Biochemist: The target is a methyltransferase domain protein from Bacteriovorax sp. DB6_IX, possibly just one domain of it: MDQRFDIFVDSHLLHCLGSLKSVQEYLLKLKSVARPGARIIIETMVISKGLLKSDSMCRDDGYIIKDLLGVGRRIIFDGRFIENLVLKLGFRIDYLNFPVGAKFVLDGKRVESLESDPDVIQLILRIP

The starting minibinder is: QLEEEGLDDPNAVRPVIIPNPDGDPEHVVLLAVGVTPANLAEVEELLRRTGLRADFVRVVKEVLREELRRR

Structure prediction before any mutation:
């Protein structure tokens, strides 16, 4: 079936892709199958102050990769880095928010969030 | 990979679920072919089931409604 899509909803999938290359390939794939003017709705992990204090890896690259035993790999972006990344890939940004106090629980077995858990970014991208 | 209901209905929402690498079944990429006044309620119900935060669901619903008004 040859379909073109108006709306994509990424509910917590992007941070599971495990590498910058995979994230880039994923976003470009969505762009390739979308109608012009389509929107991509994303809610995903971003680096929090607490996470940065607890992780010494790759801070200068604008993201952190965490390999969580029994859960899987996560890629967690600096908020400014992912904003610039989507712009570089040719998207427009219709909405950007960091909801105050919102957290992902990085270890999927915990109920309560920790200061060291990632924050949340909410994006709505437009495909020009 | 498609969960399809109402294939004979031109206004049917046709979600595509892309499994995440860790196998978590609650991660969803929701895809809709043409959001229309006739299918808006169904699209909004699917949004509620995606796991997005409620504050973001409200924002997305307004975006969809604005898009239909623009047409």
């Amino acid at each position: 079936m040859d379909q073109r899509f108006d709306i994509f909803v990424d509910s917590h999938l992007l941070h599971c892709l495990g590498s910058l290359k995979s994230v880039q390939e994923y976003l470009l794939k969505l762009k390739s199958v979308a109608r012009p003017g389509a929107r991509i709705i994303i809610e995903t992990m971003v680096i929090s102050k607490g996470l940065l204090k607890s992780d010494s890896m790759c801070r200068d690259d604008g993201y952190i990769i965490k390999d969580l035993l029994g859960v899987g790999r996560r890629i967690i972006f600096d908020g400014r880095f992912i904003e610039n990344l989507v712009l570089k890939l040719g998207f427009r940004i219709d909405y950007l928010n960091f909801p105050v106090g919102a957290k992902f629980v990085l270890d999927g077995k915990r109920v309560e969030s920790l200061e060291s858990d990632p924050d949340v970014i909410q994006l709505i991208l437009r495909i020009p | 990979q498609l969960e399809e209901e109402g294939l004979d209905d031109p206004n049917a929402v046709r979600p595509v679920i892309i499994p995440n690498p860790d196998g978590d079944p609650e991660h969803v990429v929701l895809l809709a072919v043409g959001v229309t006044p006739a299918n808006l309620a169904e699209v909004e119900e699917l949004l509620r089931r995606t796991g997005l935060r409620a504050d973001f669901v409200r924002v997305v619903k307004e975006v969809l409604r604005e898009e239909l008004r623009r047409r």

Structural biologist: Every structure and binding outcome here is a computer prediction, not a measurement.

Biochemist: What does V33L do in the binder's third strand?

Structural biologist: Predicted binding is unchanged. Val33 only grazes the target, whereas leucine rests against target Ile7 and forms backbone hydrogen bonds with Asp6 and Ile7. Binder Val16 loses target Phe5, which may offset the gain. The starting design remains the parent, the best so far, which a variant replaces only if predicted to bind better.

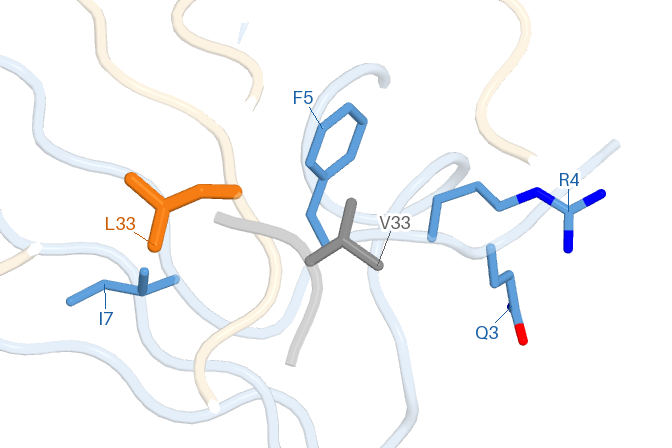
V33L near target Gln3, Arg4, Phe5 and Ile7, with the old side chain gray, the new one orange and target residues blue. Only one of the repeated predictions is pictured each time, with dashes for its possible hydrogen bonds; only those that persist from model to model count as bonds in the text.

Biochemist: And R53K, in the loop before the second helix?

Structural biologist: It is predicted to be harmless, with no gain. Lysine trades arginine's contacts with target Pro99 and Ala102 for a hydrogen bond to the backbone of target Lys103. Both use their own backbone to bond to target Glu43, which may make the side chains interchangeable.

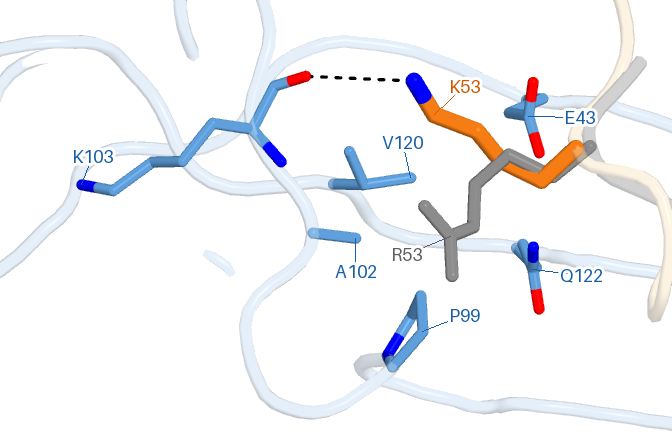
R53K beside target Glu43, Pro99, Ala102 and Lys103.

Biochemist: What about the loop mutation D22G?

Structural biologist: The variant is predicted to bind about as well as the parent. Asp22's salt bridge to target Arg74 disappears, and glycine makes no lasting contact. That ion pair seems dispensable, perhaps because water competes for both charges.

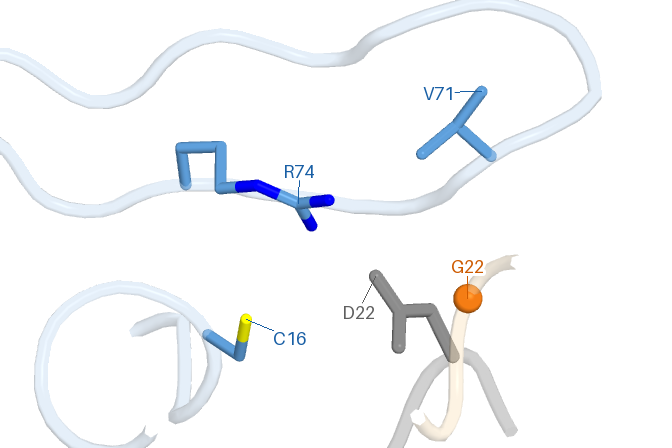
D22G with target Cys16, Val71 and Arg74.

Biochemist: How does D55Y fare in the second helix?

Structural biologist: It leaves predicted binding where it was. Asp55 hydrogen-bonds to target Gln122 but sits near the like-charged target Glu43. Tyrosine removes both the bond and the repulsion, and merely brushes target Tyr95 and Asn97. Binder Arg53 forms a salt bridge with Glu43 but leaves target Pro99 and Ala102, so the changes may cancel.

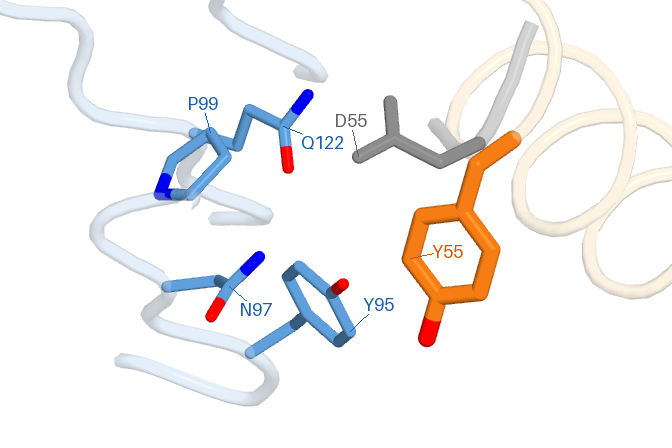
D55Y among target Tyr95, Asn97, Pro99 and Gln122.

Biochemist: Back in the third strand, what happens with L30F?

Structural biologist: Binding is predicted to be unaffected. Leucine hardly reaches the target, while phenylalanine nestles against target Phe8, Leu13, Tyr26 and Leu30. The ring suits that hydrophobic patch chemically, and the contacts don't explain why it brings no benefit.

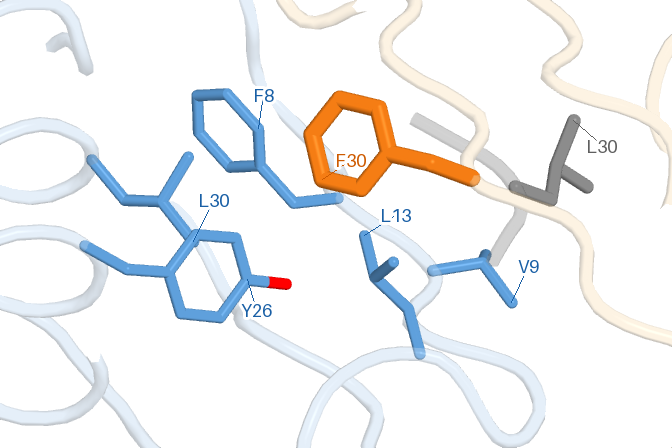
L30F near target Phe8, Leu13, Tyr26 and Leu30, with the old binder overlaid on the new pose.

Biochemist: And V28Y, in the loop just before that strand?

Structural biologist: This too is predicted to be harmless without helping. Valine skims target Ser11, and the longer tyrosine reaches target His12, Leu13 and Cys16. However, binder Val16 loses target Phe5, so contact is gained in one place and surrendered in another.

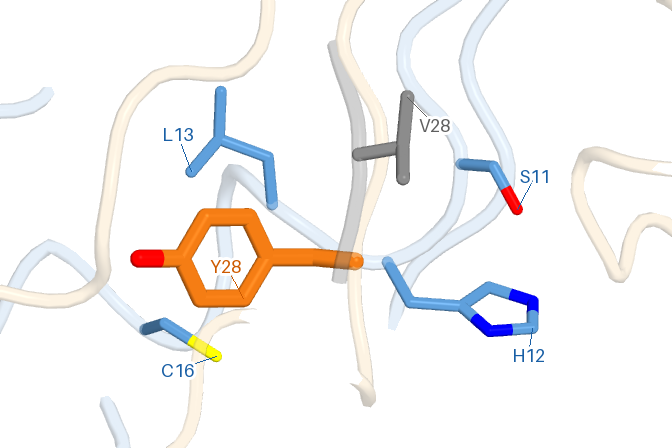
V28Y near target Ser11, His12, Leu13 and Cys16, with the old binder overlaid on the new pose.

Biochemist: What does F56M do in the second helix?

Structural biologist: It is predicted to improve binding, and this variant becomes the parent. Phenylalanine spreads over target Ile41, Ile42, Glu43, Tyr95, Gln122 and Ile124, while methionine keeps Ile41 and Gln122. Although some contacts are lost elsewhere, binder Val60 now meets target Val9, and binder Val63 meets target Ile7. A flexible hydrophobic chain may let the helix settle better than a rigid ring does.

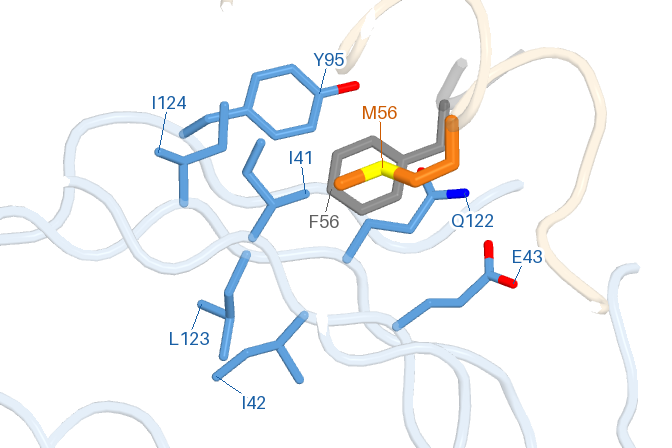
F56M against target Ile41, Glu43, Tyr95 and Gln122.

Biochemist: One turn along the helix, what about V60W?

Structural biologist: Predicted binding is greatly reduced. Val60 fits against target Val9 and Ile41, but with tryptophan the complex cannot be placed reliably, so there are no new contacts to interpret. The bulky indole probably doesn't fit between the helix and the target's strands.

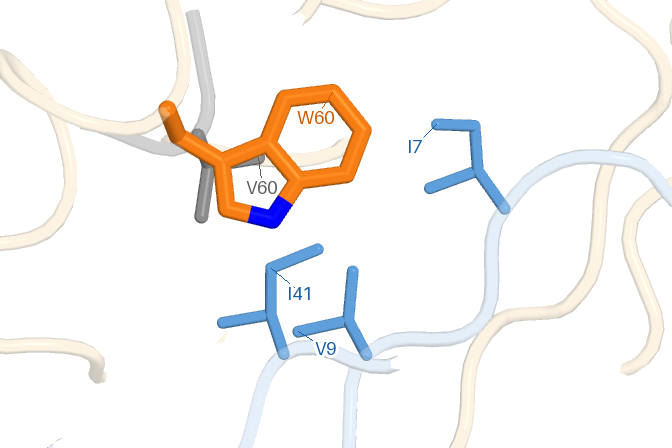
V60W with target Ile7, Val9 and Ile41.

Biochemist: And P15L, in the second strand?

Structural biologist: This variant is predicted to bind better and is the new parent. Proline has no steady partner, whereas leucine lies against target Ile7. The binder also repositions: its Val13 reaches Ile7 and its Arg14 forms backbone hydrogen bonds with target Asp6, while its Val29 lets go of target Ser11. Proline lacks a backbone NH and distorts strands, so replacing it may help the second strand pair with the target in place of the third.

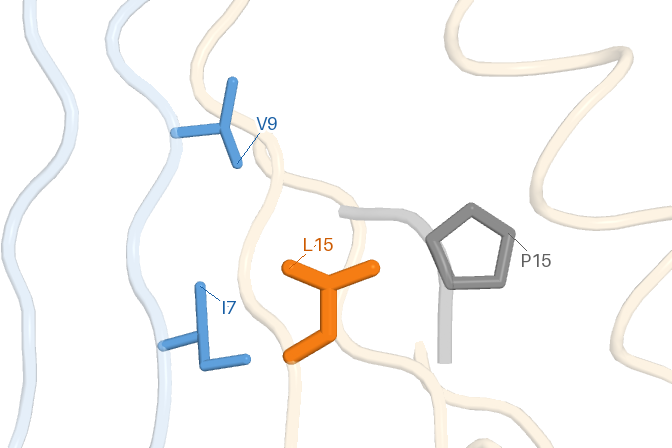
P15L near target Ile7 and Val9, with the old binder overlaid on the new pose.

Biochemist: What happens to that parent with V60T?

Structural biologist: The mutation is predicted to impair binding. Threonine has valine's shape but swaps a methyl for a hydroxyl, and it keeps target Ile41 while losing Val9. The binder slips, giving up the bonds between its Arg14 and target Asp6 and again pairing its Val29 with target Ser11. A polar group may be less comfortable on this hydrophobic spot.

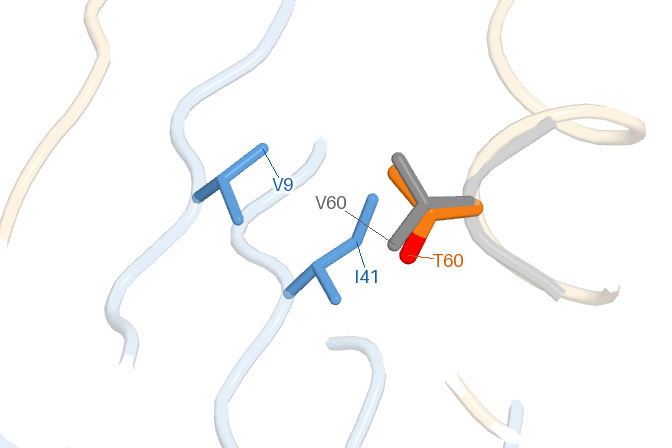
V60T beside target Val9 and Ile41.

Biochemist: How about E3I, in the first strand?

Structural biologist: It is predicted to be very harmful. Neither glutamate nor isoleucine holds a contact with the target, so local contacts don't explain this. Yet the binder moves, its Arg14 leaving target Phe5 and Asp6 as its Val29 pairs with target Ser11. The effect may run through the binder's own fold.

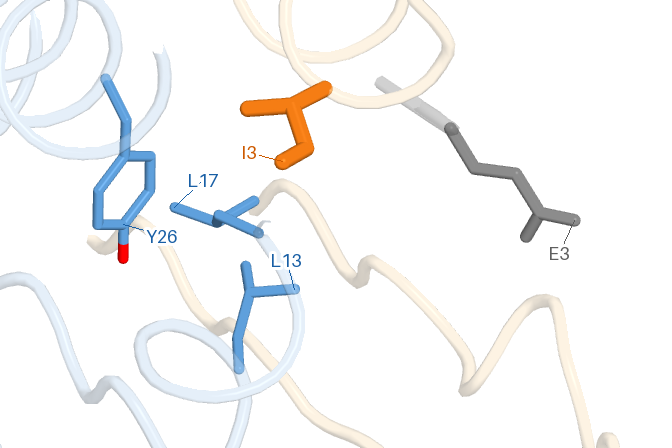
E3I with target Leu13, Leu17 and Tyr26, the old binder overlaid on the new pose.

Biochemist: Returning to binder position 56, what does M56G do?

Structural biologist: The variant is predicted to bind much worse. Methionine covers target Ile41, Glu43 and Gln122, while glycine scarcely reaches the latter two. The binder moves, and its third strand pairs with target Val9 and Ser11. Glycine probably leaves a gap at the interface and also loosens the helix.

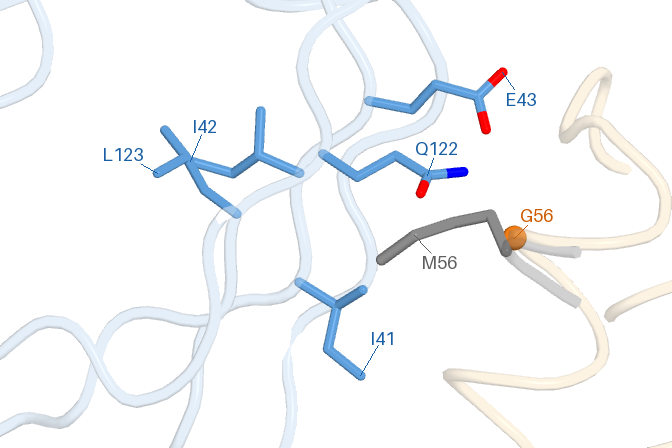
M56G facing target Ile41, Glu43 and Gln122.

Biochemist: And N20T, in the loop after the second strand?

Structural biologist: Predicted binding falls sharply. Asn20 pairs its backbone with target Ser11 and leans on target His12. Threonine holds neither, and in the altered pose binder Val29 takes over Ser11. Branching close to the backbone may disfavor the shape this loop needs.

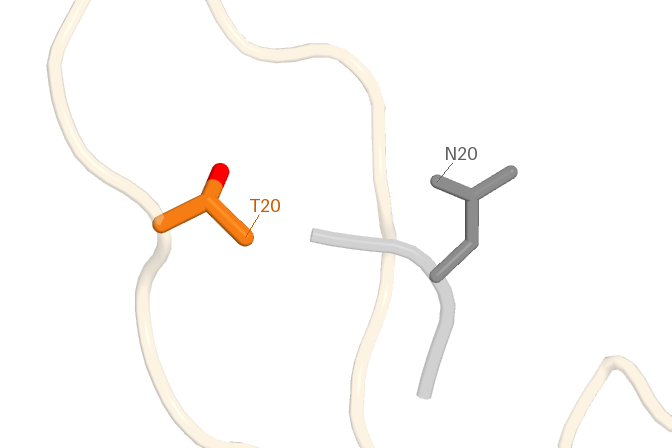
N20T, with the old binder overlaid on the new pose and no target residue close enough to draw.

Biochemist: What about N20F at the same position?

Structural biologist: It is predicted to be harmless, though no improvement. Phenylalanine preserves the backbone bond to target Ser11 and the contact with His12, and adds target Cys16. Like asparagine, it is unbranched at the beta carbon, which suggests that backbone geometry matters more here than polarity or size.

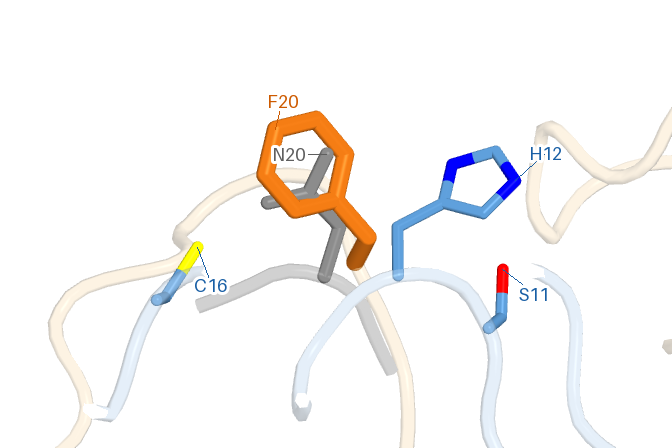
N20F alongside target Ser11, His12 and Cys16.

Biochemist: How does M56H fare?

Structural biologist: It is predicted to impair binding severely. Histidine retains methionine's partners, target Ile41, Glu43 and Gln122, and adds Tyr95 and a hydrogen bond to the Leu123 backbone. But the binder is displaced, and its Arg14 loses target Phe5 and Asp6. Taken with phenylalanine and glycine, this suggests the site prefers a flexible nonpolar chain to a ring or an empty space.

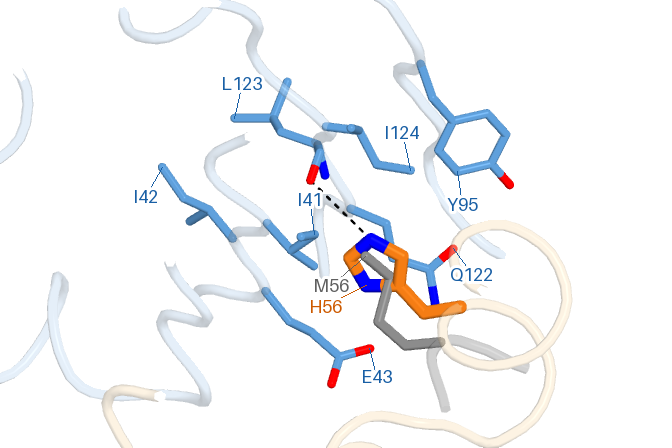
M56H among target Ile41, Glu43, Tyr95, Gln122 and Leu123.

Biochemist: And R14H, in the second strand?

Structural biologist: Predicted binding holds steady. Histidine loses arginine's hydrogen bond to the backbone of target Arg4, but still rests on target Phe5 and keeps the backbone pairing with Asp6 and Ile7. The position seems to contribute mainly through those shared features.

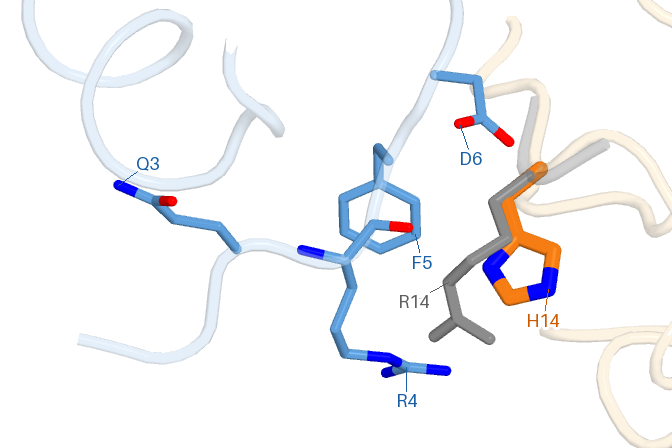
R14H next to target Gln3, Arg4, Phe5 and Asp6.

Biochemist: Further along that strand, what does P19A do?

Structural biologist: It is predicted to be helpful, and the variant becomes the parent. Proline and alanine both make only glancing contact with target Ser11 and Leu13, so direct contacts don't account for it. Elsewhere, binder Thr50 gains a hydrogen bond to Ser11 and binder Arg14 reaches target Gln3, while binder Asn20 leaves target His12. Removing proline may again relax the pairing strand.

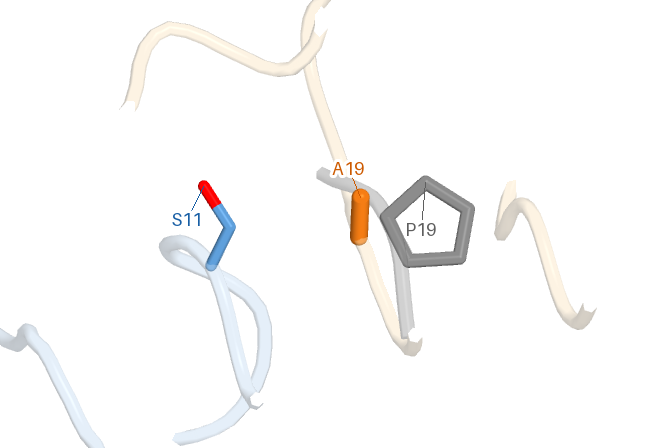
P19A near target Ser11.

Biochemist: What about D24S, in the following loop?

Structural biologist: Predicted binding is much reduced. Aspartate only brushes target Val71 and serine has no stable contact, which hardly explains so large an effect. The binder reorients, and its Arg14 loses target Gln3 and Arg4. Aspartate often stabilizes turns, so it may be holding the loop in shape.

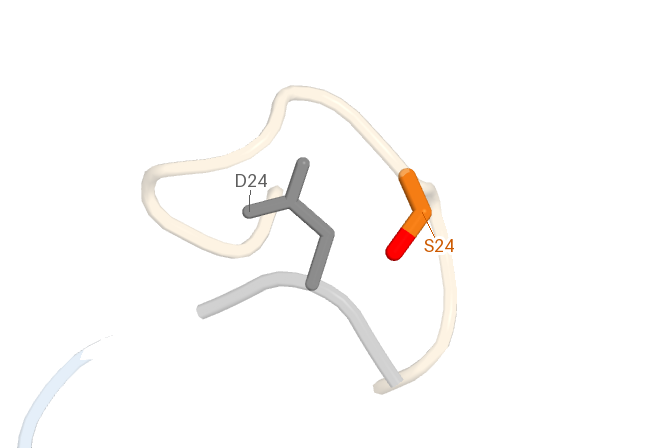
D24S, with the old binder overlaid on the new pose and no target residue close enough to draw.

Biochemist: And V60T on the parent that now carries Ala19?

Structural biologist: Here predicted binding is essentially unchanged, so Val60 stays. Threonine again keeps target Ile41 and loses Val9, but this time the binder stays in place. Perhaps Ala19 secures the strand pairing enough to absorb a small loss on the helix.

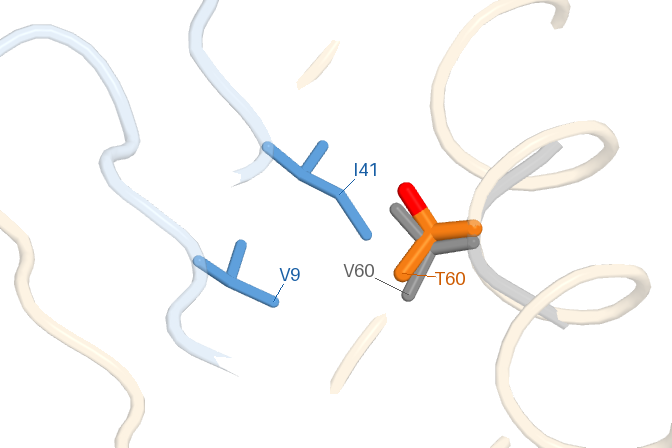
V60T in the Ala19 parent, beside target Val9 and Ile41.

Biochemist: Which design comes out best overall?

Structural biologist: P15L/P19A/F56M, which is predicted to bind far better than the start, with a confidently modelled interface. Its sequence is: QLEEEGLDDPNAVRLVIIANPDGDPEHVVLLAVGVTPANLAEVEELLRRTGLRADMVRVVKEVLREELRRR

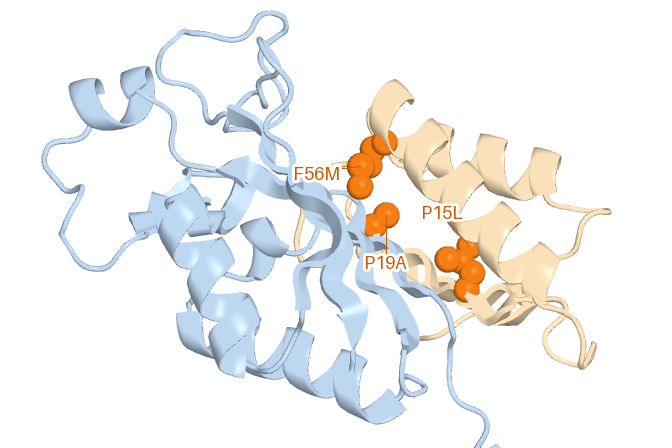
The final complex, with the target pale blue, the binder pale orange and the side chains that differ from the start as orange spheres.

Biochemist: So what does this target want from a binder?

Structural biologist: The predictions favor a strand that pairs along the target from Asp6 to Ser11, through the backbones of binder Arg14, Val16, Ile18 and Asn20. Its hydrophobic side chains cover the nearby surface: Val13 and Leu15 on target Ile7, Val16 on target Phe5 and Phe8, and Ile18 on target Leu13, Tyr26 and Leu30. Binder positions 15 and 19 do better with leucine and alanine than with proline. Position 14 accepts arginine or histidine, and position 20 accepts asparagine or phenylalanine but not threonine.

They also favor a helix with modestly sized nonpolar side chains against target Ile7, Val9 and Ile41. Methionine is the best residue tried at binder position 56, where glycine and histidine are very costly. Position 60 suits valine, tolerates threonine only in one background and rejects tryptophan. Binder Val63 and Leu64 extend that face, and Glu66, Glu67 and Arg71 form salt bridges with target Arg39, Arg35 and Asp6, though these positions are untested.

Larger side chains at binder positions 28, 30 and 33 bring no predicted gain in the starting design. The predictions also argue for keeping binder Glu3 and Asp24, since even residues with little or no target contact can influence where the binder sits.